# Designing an antibody Fv against a DNA-packaging protein

An aspartate on one helix of the DNA-packaging protein marks this site. Its charged side chain lies right beside a hydrophobic patch, so a binder meets polar and nonpolar chemistry within one helical turn.

Target: MTLEELKIRLKIPLEDTTQDEYLQVALDDAIDYVKEYCRQTFEEGLPPAVKQAVAKLIKAYQENSNIASMSMDGLSKSFFEGGTMNEVHRLLKPYRRVRFI

Starting Fv: VH: EVQLQESGPSLVKPSQTLSLTCSVTGDIITLSSISWIRKFPGNKLEYMGYIYYFGLIFYHPSLKSRISITRDTSKNQHYLQLSSVTTEDTATYYCANLRRGYWGEGTLVTVSA VL: DIVLTQSPATLSVTPGDSVSLSCRASQSVSTDLHWYQQKSHESPRLLIKYASTLMSGIPSRFSGSGSGTDFTLSINSVETEDFGMYFCQQSFDLLKTFGGGTKLEIK

The two are predicted to dock like this:
């Protein structure tokens, strides 16, 4: 999943580069999270539903961080107290590999 | 150059809260995601938790009732708190970016009466 | 928890010997297994990423192999600076875990 694809899904104009560095870090971390949660590497690329989960995770964070006067720490905590993680995990569940003990 | 440095008290009494700071210098974008790891006497390493750039936090299940990981991005600092400590929490504590392989120098915290 | 079992616990060798260190996972971790060196009073140093990718600045005498549950770190012709602790670590799961370590010491 590319930064360009992320910006399209978030409805951010491609010519608006003001947040590109932070969006790229968020994208890298979100990809790591979905791989670790799903217990697979997605060597052939992320499925559309997994890309949607990545975008939802980042969109919720981005919407809170667009409040210019708020600290990042305060935004981070309030972001994850709602149902956002339930929605993300619902999209990821079909791709989660089962462990055999 | 990228550096991580742990700081805080080296001696903590049982039942108190252990509080540590990880200061990040250099390229903060590559190190916004920080893990806390501790090494017990006898060289056993334990992954304590991880904070993602977007603020999601993962805690070791056995520590979840006692641990808090936070950050202040304006100061490039990350914080670890471990409440209700016992002598079993005596360890060298590290902050790290495991994805990049960067580790702090570590700080020994002794829990003793 | 994914348990990583390292063997042997201690390996005593003479400089110039070639050695292999084992890491066995309690379940498959694909290739998400990494190797660290830690010398006395130093921080861990990442040697091998994703089972077999040698990190920049690490001597070519270090190599890694394996996938799934069985992994090997090899040192061809051990040098005096190689003595210390070696740990494997998996990143396949949200809960990262480390092996118990192998101490490489001079005979």
């Amino acid at each position: 999943m590319t930064l360009e694809e992320l910006k399209i899904r978030l409805k951010i104009p491609l010519e608006d580069t003001t947040q590109d560095e932070y969006l790229q870090v968020a994208l890298d971390d979100a990809i790591d999270y979905v791989k670790e949660y799903c217990r697979q590497t997605f060597e052939e690329g992320l499925p559309p539903a997994v890309k949607q989960a990545v975008a939802k995770l980042i969109k919720a964070y981005q919407e809170n961080s667009n409040i210019a006067s708020m600290s990042m720490d305060g935004l981070s905590k309030s972001f994850f107290e709602g149902g956002t993680m339930n929605e993300v995990h619902r999209l990821l569940k079909p791709y989660r590999r089962v462990r055999f003990i | 150059e990228v550096q991580l440095q742990e700081s805080g008290p080296s001696l903590v009494k049982p039942s108190q809260t252990l509080s540590l700071t990880c200061s990040v210098t250099g390229d903060i974008i590559t190190l916004s995601s920080i893990s806390w790891i501790r090494k017990f006497p006898g060289n056993k390493l334990e992954y304590m938790g991880y904070i993602y750039y977007f603020g999601l936090i993962f805690y070791h299940p056995s520590l979840k009732s006692r641990i808090s990981i936070t950050r202040d991005t304006s100061k490039n600092q990350h914080y670890l708190q471990l409440s209700s400590v016992t002598t079993e929490d005596t360890a060298t504590y590290y902050c790290a970016n495991l994805r990049r392989g960067y580790w702090g120098e570590g700080t020994l915290v002794t829990v003793s009466a | 928890d994914i348990v990583l079992t390292q063997s042997p616990a201690t390996l005593s060798v003479t400089p110039g010997d070639s050695v292999s260190l084992s890491c066995r996972a309690s379940q498959s971790v694909s290739t998400d297994l990494h190797w660290y060196q830690q010398k006395s009073h130093e921080s861990p140093r990442l040697l091998i990423k994703y089972a077999s990718t040698l990190m920049s600045g690490i001597p070519s005498r270090f190599s890694g192999s394996g996938s799934g549950t069985d992994f090997t770190l090899s040192i061809n012709s051990v040098e005096t600076e190689d003595f210390g602790m070696y740990f494997c670590q998996q990143s396949f799961d949200l809960l990262k875990t480390f092996g118990g370590g192998t101490k490489l010491e001079i005979k």

That aspartate is target D29. It forms a salt bridge with VH R99 and lies against the aromatic residues of CDR-H2, while VL reaches toward target E36 and the loop beyond. Numbering is sequential along each chain.

All structures here are computed, and each outcome is inferred from a model's assessment of the interface, not from measurement. Every step mutates the template, meaning the best design so far, and is compared with it.

## Step 1: VH T30I and VL S30W

Predicted binding is improved. VL S30 only grazes target T41, whereas the large indole of tryptophan rests against it. VH position 30 makes no steady contact before or after. The added packing is a plausible cause, though the mutations are not tested apart. Both enter the template.

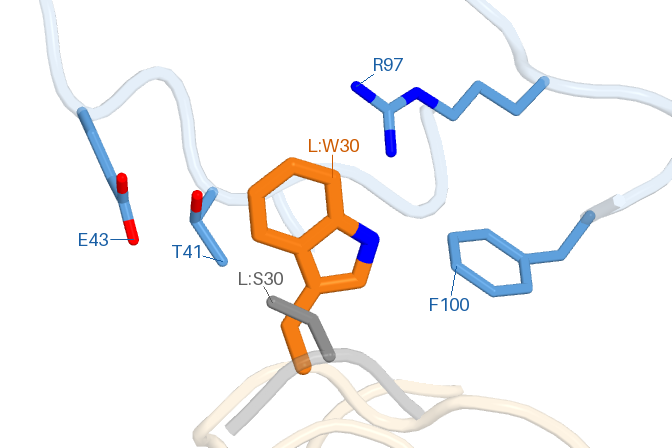
VL S30W near target T41, E43, R97 and F100, with the old side chain gray, the new one orange and target residues blue. Dashes in these pictures mark polar contacts in a single prediction; only those that persist from model to model count as bonds in the text.

## Step 2: VL T31N and VL L94F

This pair is predicted to be beneficial. In CDR-L3, L94 touches target Y33 and E36, and phenylalanine extends that contact to Y37, probably because a flat ring suits the two tyrosines. VL position 31 stays out of steady contact. The pose shifts, bringing VL F92 onto target T41 and taking VH I29 off target V25. Both mutations are kept.

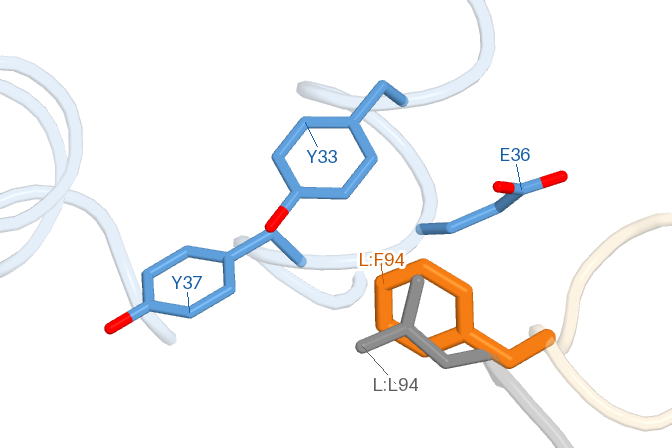
VL L94F with target Y33, E36 and Y37.

## Step 3: VL W30D and VL F92L

The result is a predicted gain. Where tryptophan simply packs, VL D30 also hydrogen-bonds to the side chain and backbone of target T41 and forms a salt bridge with target R97. These bonds seem to outweigh the like charge of nearby target E43.

The smaller VL L92 keeps target R39 and Q40 but releases T41, which VL D32 now touches. VL Q27 gains a hydrogen bond to the target F100 backbone. VH I29 returns to target V25, while VH R71 loses its bond to target Y61. This design becomes the template.

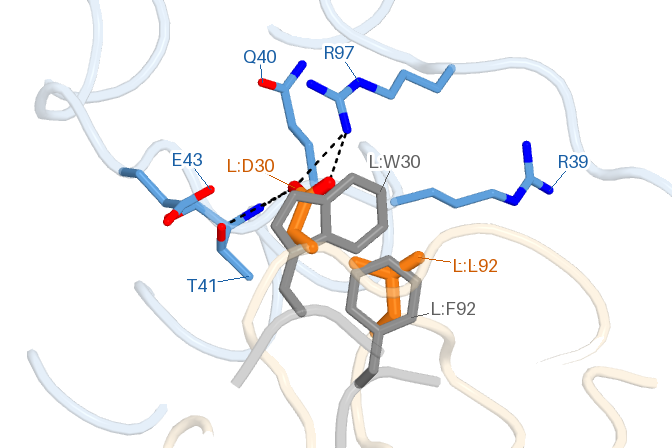
VL F92L and W30D with target R39, Q40, T41, E43 and R97.

## Step 4: VL L92F and VL F94L

Predicted binding is much weaker. Restoring these starting residues gives up target Q40 at VL 92, and target Y33 and Y37 at VL 94. The pose moves, and VL D30 and Q27 lose their hydrogen bonds to target T41 and F100. CDR-L3 packing may therefore help position CDR-L1. The template stands.

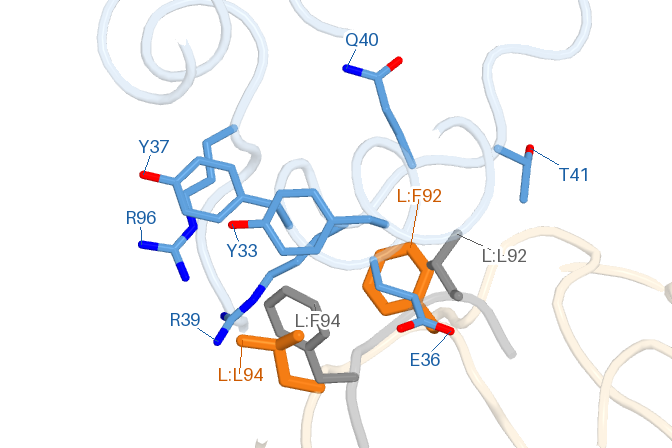
VL F94L and L92F with target Y33, E36, Y37, R39, Q40, T41 and R96.

## Step 5: VH I30M and VL F94K

These mutations are computed to be strongly unfavorable and are dropped. VL K94 stays against target E36 but leaves Y33 and Y37, suggesting that a flexible, charged chain substitutes poorly for the ring. VH M30 adds only a glancing contact with target V25.

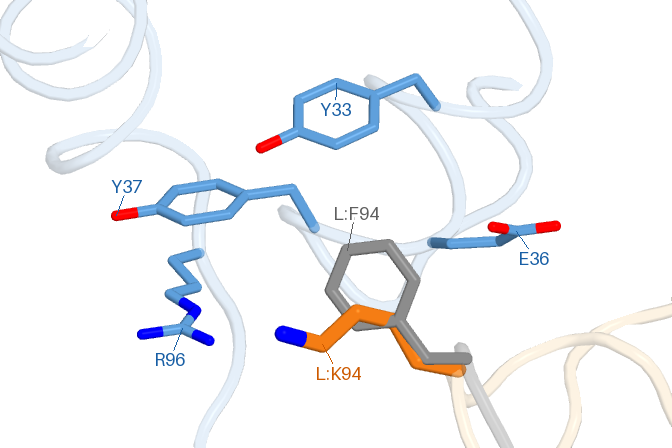
VL F94K with target Y33, E36, Y37 and R96.

## Step 6: VL L95K and VL K96Y

A large predicted loss follows. The salt bridge from VL K96 to target E36 becomes a hydrogen bond from neutral tyrosine, and VL 95 loses its faint contact with target R99. In the shifted pose, VH R99 bonds to the target D28 backbone, but VH I29 leaves target E21, Y22 and V25. Losing the charge pair probably contributes. Neither mutation is kept.

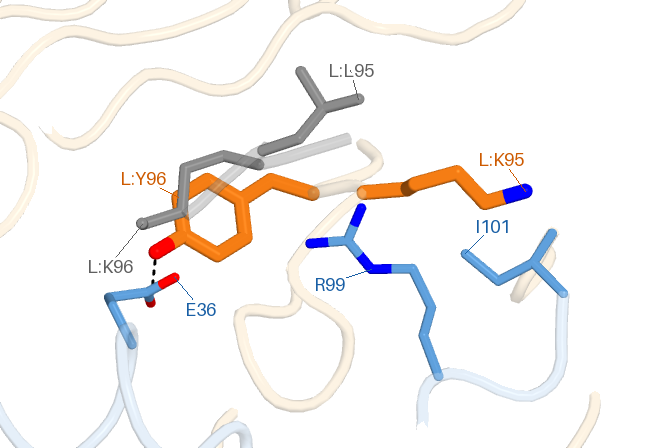
VL K96Y and L95K with target E36, R99 and I101.

## Step 7: VH S33Y and VL F94S

Predicted binding is reduced. Serine at VL 94 appears too short to reach target Y33 and Y37, and merely brushes E36. VH 33 trades a marginal contact with target D29 for an equally marginal one with E36. As the pose changes, VH I30 and L31 gain target Y61, but VH Y52 loses its bond to target E36 and VH Y53 leaves target V25. The template is retained.

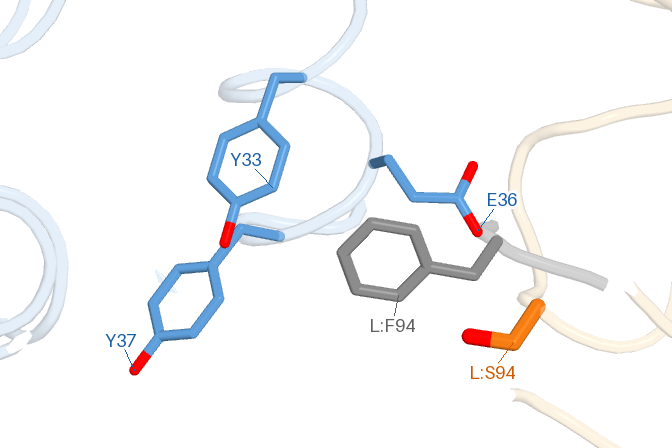
VL F94S with target Y33, E36 and Y37.

## Step 8: VH Y50E and VH F54W

The pair is predicted to be deleterious. VH Y50 hydrogen-bonds to target D29, whereas glutamate loses that bond and puts a negative charge near target E36. Tryptophan at VH 54 gains target Y33 but gives up Y61 and F80. The pose shifts, and VH I28 and L31 partly replace the contacts of VH I29. Repulsion, a poorer ring fit or both could be responsible, and both mutations are discarded.

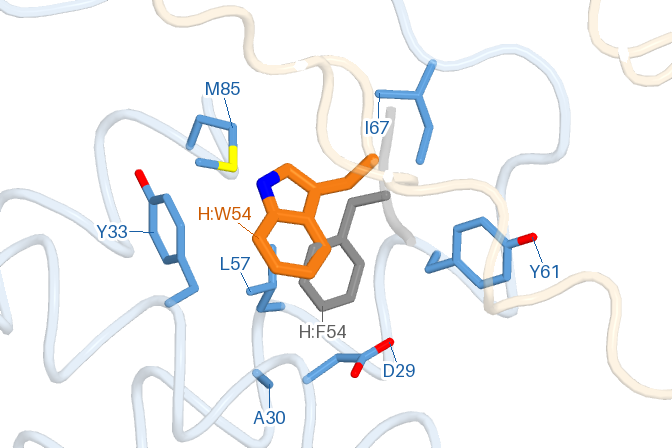
VH F54W with target D29, A30, Y33, L57, Y61, I67 and M85.

## Step 9: VH Y53D and VL L92K

Predicted binding falls sharply, and the model cannot place the Fv reliably, so new contacts cannot be read. In the template, VH Y53 covers target V25, A26, D29 and Y61, and VL L92 lies against target R39 and Q40. Each mutation could bring like charges together, at target D29 and R39 respectively. Neither carries forward.

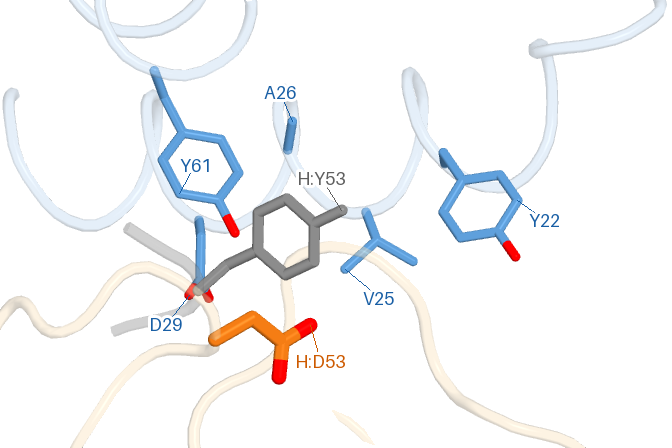
VH Y53D, laid onto the template's pose, with target Y22, V25, A26, D29 and Y61.

## Step 10: VH L56I and VL Y50R

These mutations are predicted to be neutral. Isoleucine covers target Y33, F80 and M85 just as leucine does, so the patch seems to accept either shape. VL 50 goes from skimming target K35 to no steady contact. VL D30 is no longer close to target E43, with no evident benefit. The template stays.

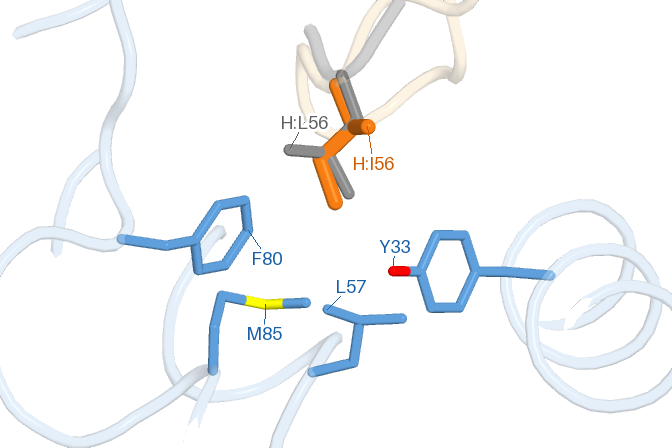
VH L56I with target Y33, L57, F80 and M85.

## Step 11: VH I29L and VL D32S

Predicted binding is essentially unchanged. VH L29 keeps target E21 and V25 but loses Y22, and VL S32 loosens the contact with target T41. These edge positions appear to tolerate small losses of packing. Neither mutation is adopted.

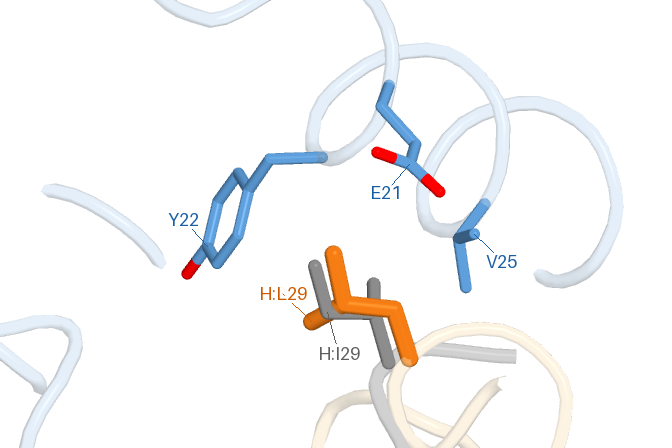
VH I29L with target E21, Y22 and V25.

## Step 12: VH I29L and VL F94Y

Here predicted binding is weaker. VH L29 touches only target Y22, and VL Y94 keeps target E36 but loses Y33 and Y37. VH L56 also leaves target M85, and VL D30 loses its bond to the target T41 backbone. Since I29L is tolerated in step 11, the added hydroxyl is the likelier cause, although it is not isolated. The template is kept.

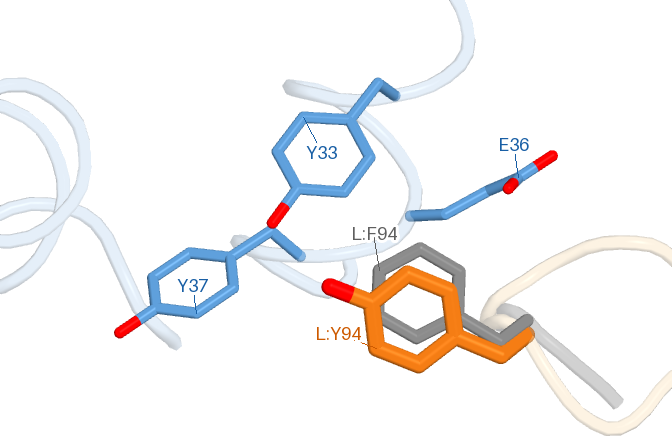
VL F94Y with target Y33, E36 and Y37.

## Step 13: VH Y52S and VH F54Y

The combination is computed to be highly unfavorable. VH Y52 packs against target D29 and Y33 and hydrogen-bonds to E36, and serine does none of this. VH Y54 holds target L57, Y61 and F80 but loses D29 and A30. The Fv shifts, pulling VH I29 off its helix contacts. CDR-H2 seems to need its close aromatic fit, and the pair is dropped.

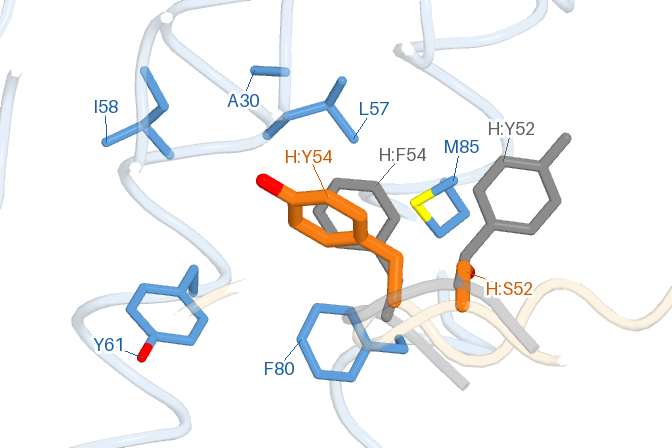
VH F54Y and Y52S, with the template laid onto the new pose, near target A30, L57, I58, Y61, F80 and M85.

## Step 14: VL F94E and VL K96N

The predicted loss is large, and no trustworthy pose emerges. The mutations remove both the ring against target Y33 and Y37 and the lysine paired with target E36. Glutamate at VL 94 could also repel that acid, though this is only an inference from the template, which remains in place.

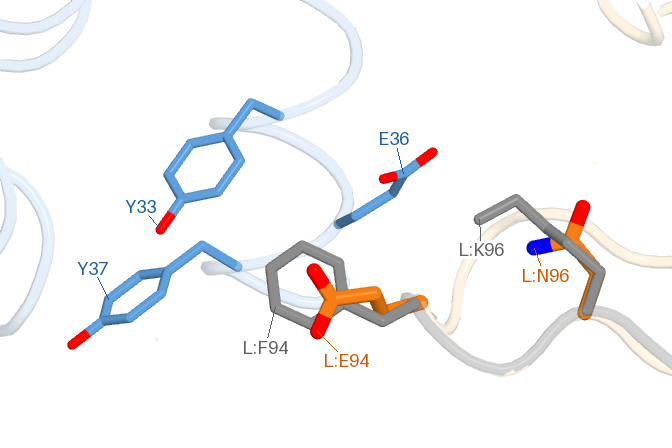
VL F94E and K96N, laid onto the template's pose, with target Y33, E36 and Y37.

## Step 15: VH Y53R and VH F54Q

Predicted binding is greatly reduced. VH R53 gains a salt bridge to target D32 but abandons V25, A26 and Y61. VH Q54 makes a backbone hydrogen bond to target D29 and loses all of phenylalanine's packing. The pose shifts and VH I29 disengages. The new polar bonds apparently cannot repay the lost hydrophobic contact, so neither mutation is kept.

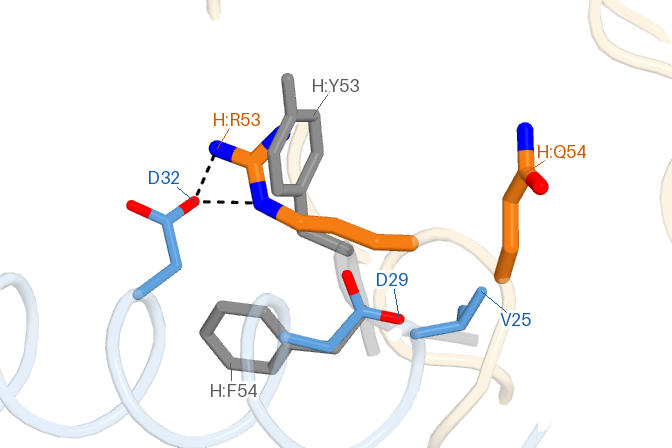
VH F54Q and Y53R, with the template laid onto the new pose, near target V25, D29 and D32.

## The final design

The best design overall comes from step 3. It differs from the start by VH T30I and VL S30D, T31N, F92L and L94F. Its predicted binding is far stronger, and its interface is modelled with confidence.

Final Fv: VH: EVQLQESGPSLVKPSQTLSLTCSVTGDIIILSSISWIRKFPGNKLEYMGYIYYFGLIFYHPSLKSRISITRDTSKNQHYLQLSSVTTEDTATYYCANLRRGYWGEGTLVTVSA VL: DIVLTQSPATLSVTPGDSVSLSCRASQSVDNDLHWYQQKSHESPRLLIKYASTLMSGIPSRFSGSGSGTDFTLSINSVETEDFGMYFCQQSLDFLKTFGGGTKLEIK

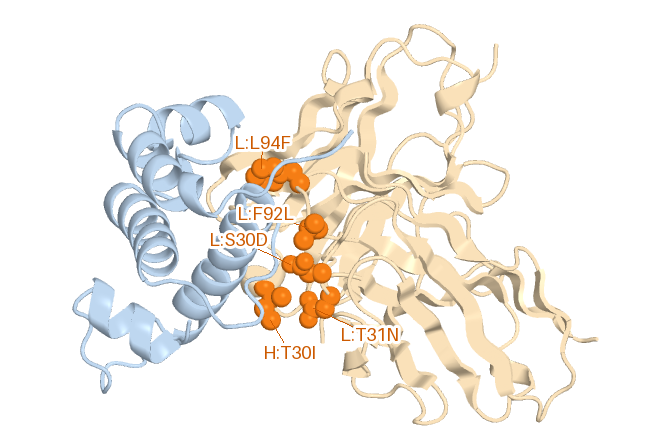
The final complex, with the target pale blue, the binder pale orange and side chains that differ from the start as orange spheres.

## What this target wants

Because mutations come in pairs, preferences at single positions remain inferences.

In VH, the predictions favor aromatic Y52, Y53 and F54 around target D29 and the hydrophobic surface formed by target V25, A30, Y33, L57, Y61 and F80. VH Y50 and R99 supply polar partners for target D29. Leucine or isoleucine serves at VH 29 and 56.

In VL, they favor F94 against target Y33 and Y37, positive K96 beside target E36, and L92 against target R39 and Q40. Acidic VL D30 and D93 complement target R97 and R99.

The predictions argue against small or charged replacements for the CDR-H2 rings, against new acids near target D29 or E36, and against removing the charge at VL 96. Even similar aromatics deserve caution, since variants with tyrosine at VL 94, or tyrosine or tryptophan at VH 54, all show predicted losses.